# Nanobody variants against an Asp23/Gls24 family protein

An aspartate on a loop, with leucines close by on either side, marked the binding site on the target, an Asp23/Gls24 family envelope stress response protein from Actinomycetes. All structures and binding outcomes here were computed, with no affinity measurements behind them.

Target sequence: MSSDDAELIAEAVTAVDGVAALHAGMFGEVATYLPGRRVPGIRIGPDRVDVHVSLTLDAPVRATASAIQAAVGALTDLPVDVTVEDLVPVTPASRRDLR

Starting nanobody (VHH): EVQLVESGGGLVQPGGSLRLSCAASGFLFGLQRMYWVRQAPGKGLEWVSEISRDGGTTKYPDSVKGRFTISRDNAKNTLYLQMNSLRPEDTAVYYCAKPVGGGEPIESGYRGQGTLVTVSS

Folding the sequences together gives this model.
């Protein structure tokens, strides 16, 4: 696994309409740890990629999850599991990776 | 954006060898199975080789088995095809291929512009 892999996945996920943020899980347990930094909400295992997100309140949940799977599926042929952790309002000026 | 750029083709005599390269970008190369496919003049695409994500498993059709070797260097995002004992029927444009979503390389996905291999006296 390249140190760039998780960041490229995160970029693809956050570009999908309806995604508010990557979400590290209720206890911060979902992340990729890199030297000097952390990519929340992305875990790359030997058999799959796990993606955890918050969506905006008005996002169609199933359709948005499918779009996330497709966006990540363009980058890898590993199976992609998407977990929607929360639905949140989003201000237009801000996108935060909360822990 | 997915980009695949093949190189290394040329004119070679029967029995000769060539090594093709494919420079890849815009996807997670080390987390993607990769393929070589080819298209002979006036024919459809033909699968030539498959390599696993880590390079540990390779597959070939009978027409090239024992003569062609696929390999990869994940640190350089590069796919290779070593072609030995070339025959006139190997004349084709060779493409590296990245299927979408685990699909078959002939049916869907990305290919570069290809590199021409001509095997002729």

That aspartate, target Asp77, initially formed salt bridges with binder Arg33 and Arg53 (numbered sequentially, not by an antibody scheme). Nearby, target Asp5, Leu8, Ile9 and Leu75 made a mostly hydrophobic helical surface facing the binder's CDR1 loop. Every substitution was made in the nanobody, and each design was built on and compared with the best design so far.

## 1. Leu28Lys + Gln32Met

Leu28Lys + Gln32Met, both in CDR1, was predicted to impair binding severely. Binder Leu28 had rested against target Asp5, Leu8, Ile9 and Leu75, and binder Gln32 against Asp77. The variant could not be placed reliably. Burying a charge among hydrophobic residues may have been costly, but neither substitution was tested alone.

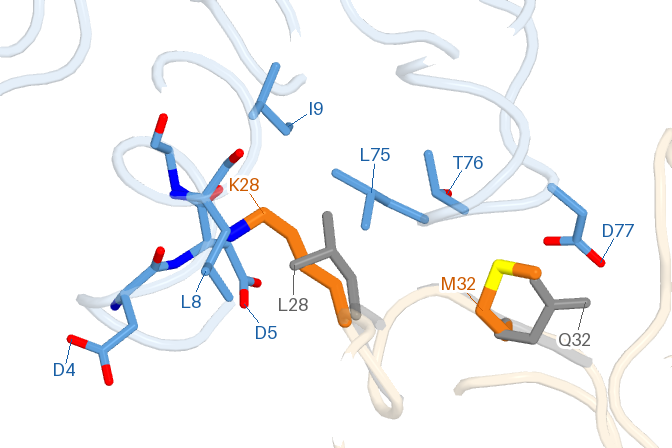
Leu28Lys + Gln32Met overlaid on the earlier pose, with old side chains gray, new ones orange, and target residues including Leu8, Leu75 and Asp77 blue. In every panel, a dashed line is a polar contact in that particular model; the text follows the consensus of the predictions, so the two can differ.

## 2. Leu28Trp + Arg33Tyr

Leu28Trp + Arg33Tyr gave a far poorer predicted binder, with no dependable pose. Tryptophan may have been too bulky for the leucine's place, while tyrosine lacked the charge for a salt bridge to target Asp77. Their effects could not be separated.

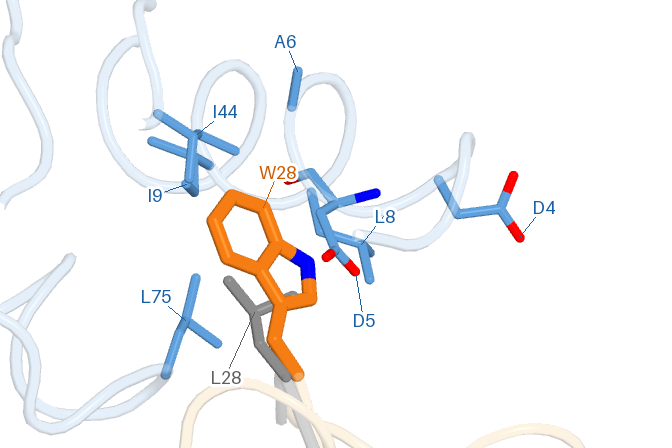
Leu28Trp overlaid on the earlier pose near target Asp5, Leu8, Ile9 and Leu75.

## 3. Leu28Val + Leu31Phe + Arg53Leu

Leu28Val + Leu31Phe + Arg53Leu was far inferior by the score. Binder Leu31 had contacted target Asp5, Ile44 and Leu78. This design reshaped two hydrophobic CDR1 side chains and removed the CDR2 salt bridge, and its uncertain placement left the cause unresolved.

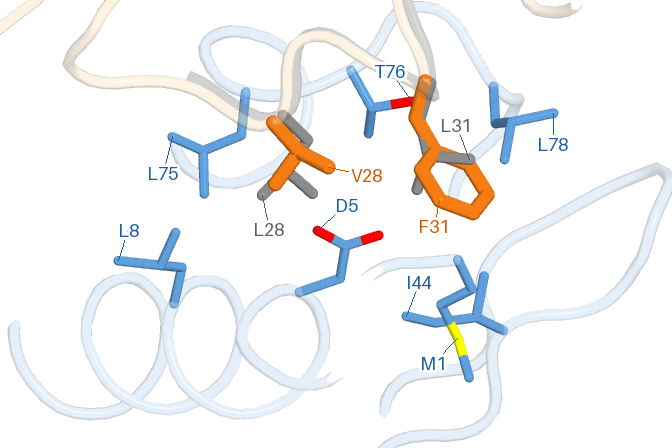
Leu28Val + Leu31Phe overlaid on the earlier pose near target Asp5, Ile44, Leu75 and Leu78.

## 4. Phe27Tyr + Arg53Gln + Lys98Ser

Phe27Tyr + Arg53Gln + Lys98Ser was computed to be strongly unfavorable. Phe27 in CDR1 had leaned on target Leu75, and Lys98 in CDR3 had hydrogen-bonded to the backbone of target Ala74. With a hydroxyl added to the ring and two positive charges gone, no convincing complex emerged.

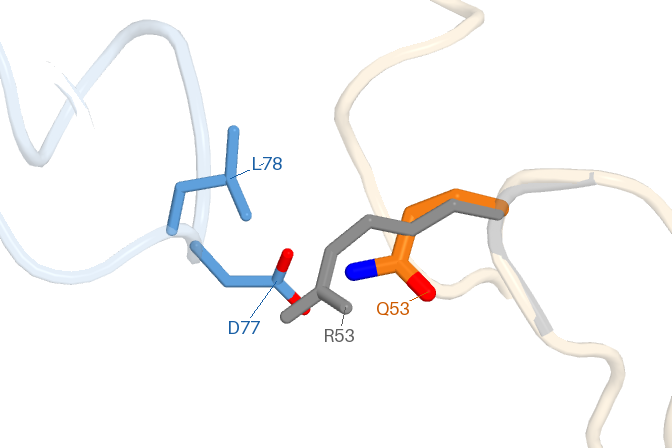
Arg53Gln overlaid on the earlier pose beside target Asp77 and Leu78.

## 5. Arg53Tyr

Arg53Tyr alone was predicted to impair binding greatly. The arginine had paired with the charge of target Asp77, hydrogen-bonded to its backbone and lain against Leu78. The tyrosine variant had no reliable pose, suggesting that a neutral ring could not replace that combination.

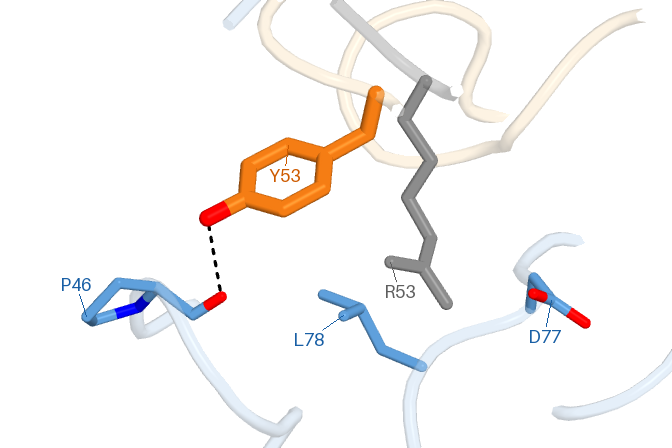
Arg53Tyr with target Pro46, Asp77 and Leu78.

## 6. Arg53Gln

Arg53Gln was much inferior by the score, and its position on the target was uncertain. Glutamine can donate hydrogen bonds but is shorter than arginine and uncharged, so charge or reach toward target Asp77 probably mattered.

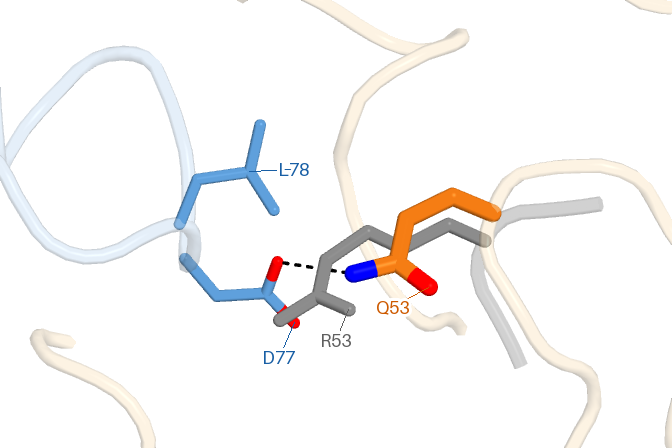
Arg53Gln with target Asp77 and Leu78.

## 7. Leu28Ile

Leu28Ile was predicted to improve binding and was carried forward. Like leucine, isoleucine contacted target Asp5, Leu8, Ile9 and Leu75 and made a main-chain hydrogen bond with Leu75. Branching nearer the backbone may have fitted better, but the unchanged contacts did not explain the gain.

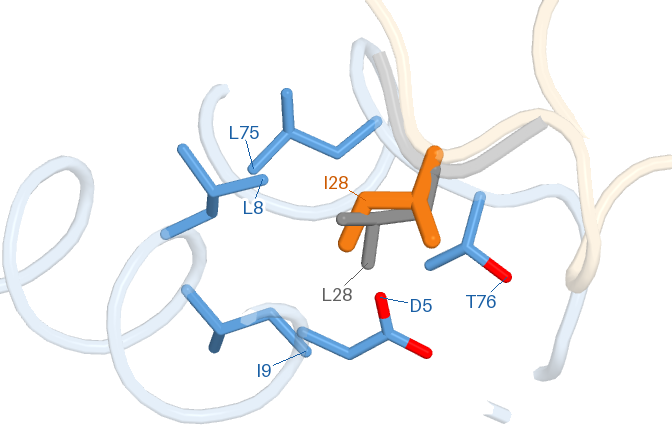
Leu28Ile among target Asp5, Leu8, Ile9 and Leu75.

## 8. Arg53Gln

Arg53Gln, now alongside Ile28, produced a much poorer predicted binder. The arginine had still bridged to target Asp77 and touched Leu78, and without it no trustworthy pose remained. The isoleucine apparently could not compensate.

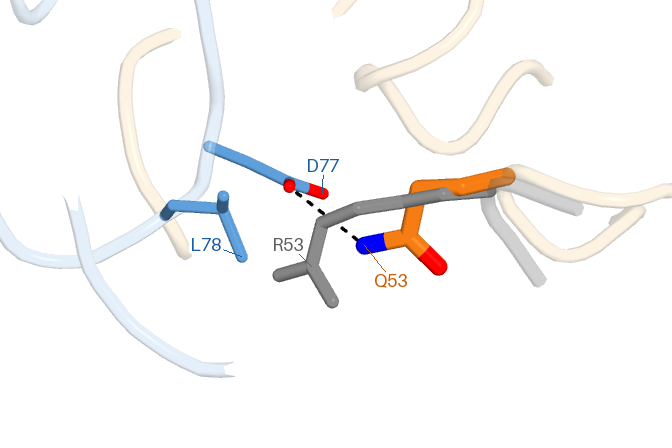
Arg53Gln next to target Asp77 and Leu78.

## 9. Gln32Asn + Gly102Arg

Gln32Asn + Gly102Arg was computed to be favorable and became the best design so far. Binder Gln32 had touched and hydrogen-bonded to target Asp77, whereas the shorter asparagine bonded to the backbones of Leu75 and Asp77 and rested on Thr76. In CDR3, Gly102 had only grazed target Asp77, while arginine lay against Pro79.

Binder Leu31 also exchanged its packing against target Leu78 for Thr76, and binder Pro99 gained contact with Asp77. Either substitution, or both, could have supplied the benefit.

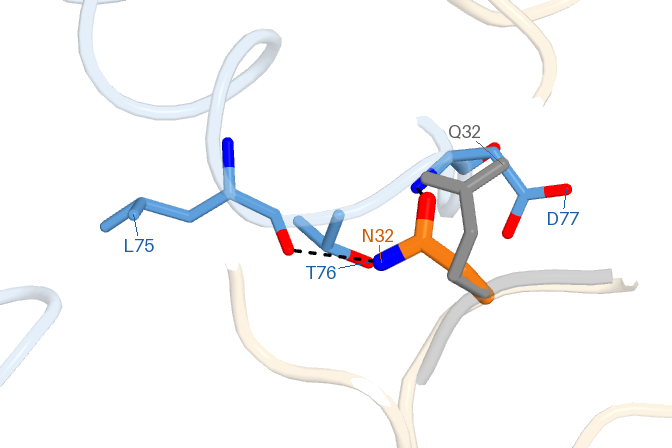
Gln32Asn with target Leu75, Thr76 and Asp77.

## 10. Arg33Lys + Pro99Lys + Arg102Tyr

Arg33Lys + Pro99Lys + Arg102Tyr was superior by the score, and all three were retained. Binder Lys33 kept the hydrogen bond from its backbone to target Asp77 but lost the salt bridge, and Lys99, unlike the proline, made no persistent contact. Binder Tyr102 covered target Leu78 as well as Pro79. Aromatic rings suit such nonpolar surfaces, which offered a plausible explanation, although the tyrosine was not tested alone.

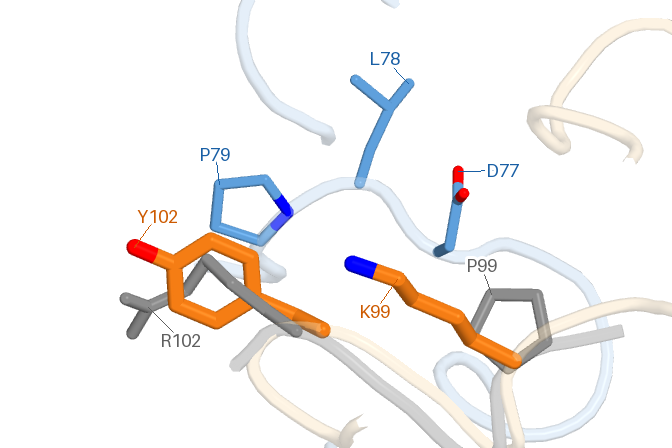
Pro99Lys + Arg102Tyr with target Asp77, Leu78 and Pro79.

## 11. Leu31Val + Arg53Leu

Leu31Val + Arg53Leu was computed to be highly unfavorable and yielded no credible pose. Valine shortened the side chain that had met target Ile44 and Thr76, and leucine removed the charge facing Asp77. Given designs 5, 6 and 8, losing the arginine may have been enough.

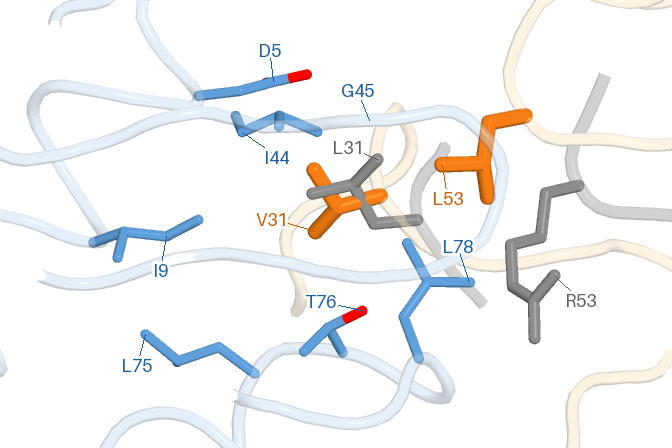
Leu31Val + Arg53Leu near target Ile44, Thr76 and Leu78.

## 12. Phe27Leu + Val100Pro + Gly101Ile

Phe27Leu + Val100Pro + Gly101Ile made a poorer predicted binder. Where phenylalanine had packed against target Leu75, leucine only brushed Ala74 and Leu75. Binder positions 100 and 101 lost their faint contacts, including those with target Gly73, and the unchanged Tyr102 came away from target Leu78 and Pro79. A stiffer or reshaped CDR3 may have contributed.

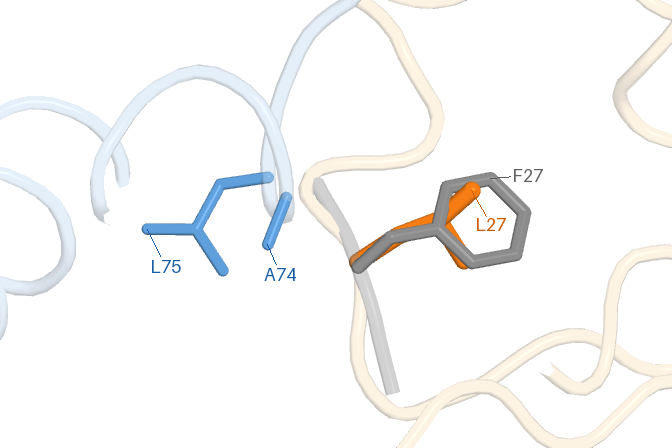
Phe27Leu beside target Ala74 and Leu75.

## 13. Leu31Tyr + Lys33Phe + Tyr102Asp

Leu31Tyr + Lys33Phe + Tyr102Asp was predicted to impair binding sharply. Binder positions 31 and 33 kept their backbone hydrogen bonds, and Tyr31 even added contacts with target Asp5 and Leu78. However, binder Ile28 lost target Leu8, and Asp102 merely skimmed target Asp77 and Pro79. Crowding in CDR1, lost aromatic packing and repulsion between aspartates were all possible causes.

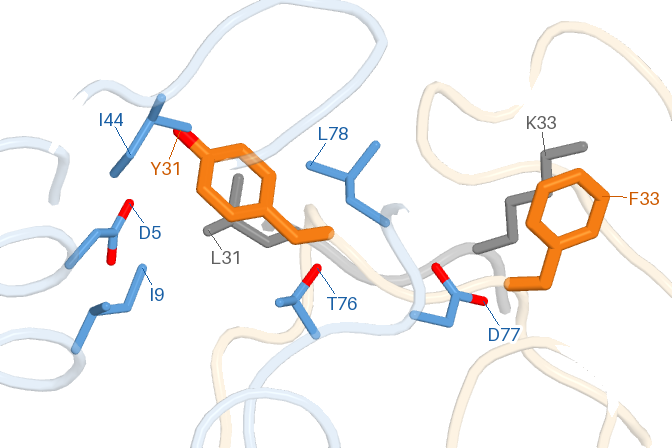
Leu31Tyr + Lys33Phe with target Asp5, Ile44, Asp77 and Leu78.

## 14. Phe27Glu

Phe27Glu was far inferior by the score. Glutamate hardly reached target Ala74 and Leu75, whereas the ring had sat against Leu75. This single substitution suggested that a carboxylate was a poor replacement for a broad hydrophobic face here.

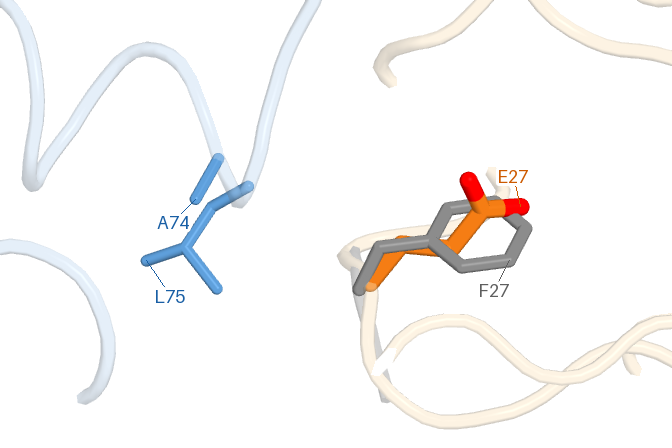
Phe27Glu beside target Ala74 and Leu75.

## 15. Phe27Asn + Ile28Leu + Gly101Asn

Phe27Asn + Ile28Leu + Gly101Asn was computed to be very unfavorable. Binder Asn27 made no lasting contact, Leu28 lost target Ile9 and the main-chain bond to Leu75, and Asn101 only grazed target Gly73. Binder Leu31 also lost its backbone bond to Asp77, and Tyr102 its contact with Leu78. Because Leu28 had made its full contacts in the starting design, the accompanying substitutions probably helped loosen CDR1.

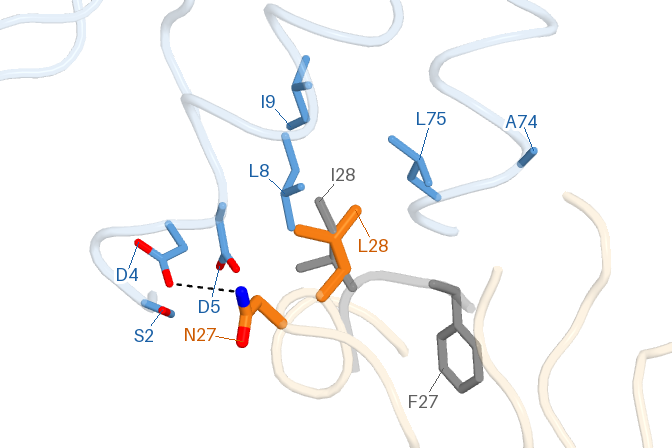
Phe27Asn + Ile28Leu near target Asp5, Leu8, Ile9 and Leu75.

## 16. Asn32Lys + Gly101Leu

Asn32Lys + Gly101Leu gave a far poorer predicted binder that could not be positioned with confidence. Lysine removed the amide that had bonded to the target backbone at Leu75 and Asp77, while leucine added bulk near target Gly73, Thr76 and Asp77. Either could have disturbed the fit.

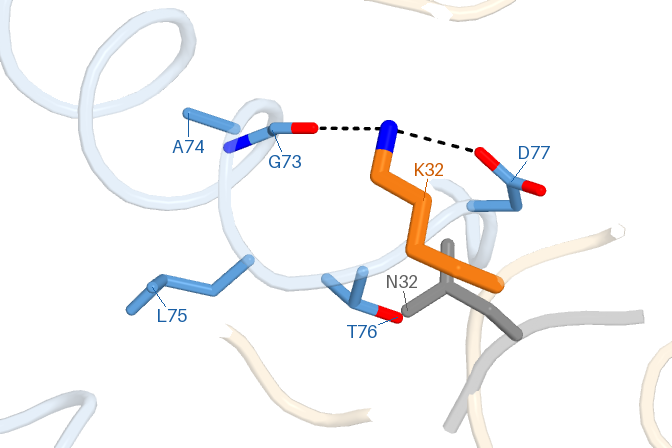
Asn32Lys with target Leu75, Thr76 and Asp77.

## The best design and what the predictions favored

Design 10 was the best overall, far superior to the start by the score and with a confidently modelled interface. It carried Leu28Ile + Gln32Asn + Arg33Lys + Pro99Lys + Gly102Tyr.

Final sequence: EVQLVESGGGLVQPGGSLRLSCAASGFIFGLNKMYWVRQAPGKGLEWVSEISRDGGTTKYPDSVKGRFTISRDNAKNTLYLQMNSLRPEDTAVYYCAKKVGYGEPIESGYRGQGTLVTVSS

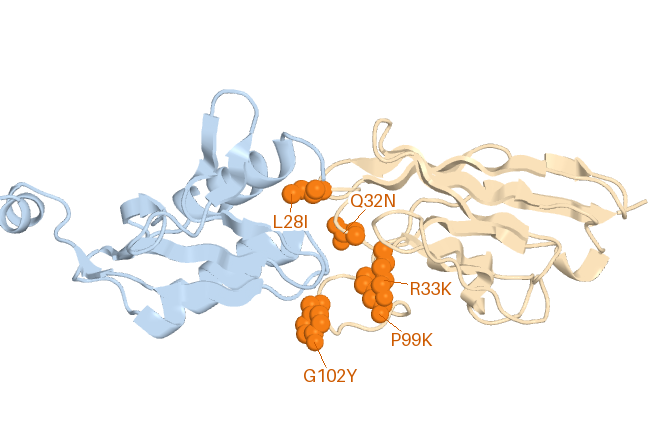
The final complex, with the target pale blue, the binder pale orange and side chains that differ from the start as orange spheres.

The predictions favored a binder that surrounded target Asp77 with polar partners and covered the neighboring hydrophobic surface. Single substitutions gave the clearest support to three binder residues: Arg53 for its salt bridge to Asp77, Phe27 against Leu75, and isoleucine over leucine at position 28, beside Leu8, Ile9 and Leu75.

Evidence from combined substitutions was less direct. It pointed to leucine at binder position 31 against target Ile44 and Thr76, a short amide at 32 to bond with the target backbone, and an aromatic ring at 102 over Leu78 and Pro79. Binder positions 28, 31 and 33 also hydrogen-bonded through their own backbones, and the salt bridge from 33 appeared dispensable.

The predictions argued most firmly against neutral replacements for binder Arg53 and an acidic side chain at 27. More tentatively, they disfavored charge or great bulk at 28, lysine at 32, an acid at 102 and larger residues in place of Gly101.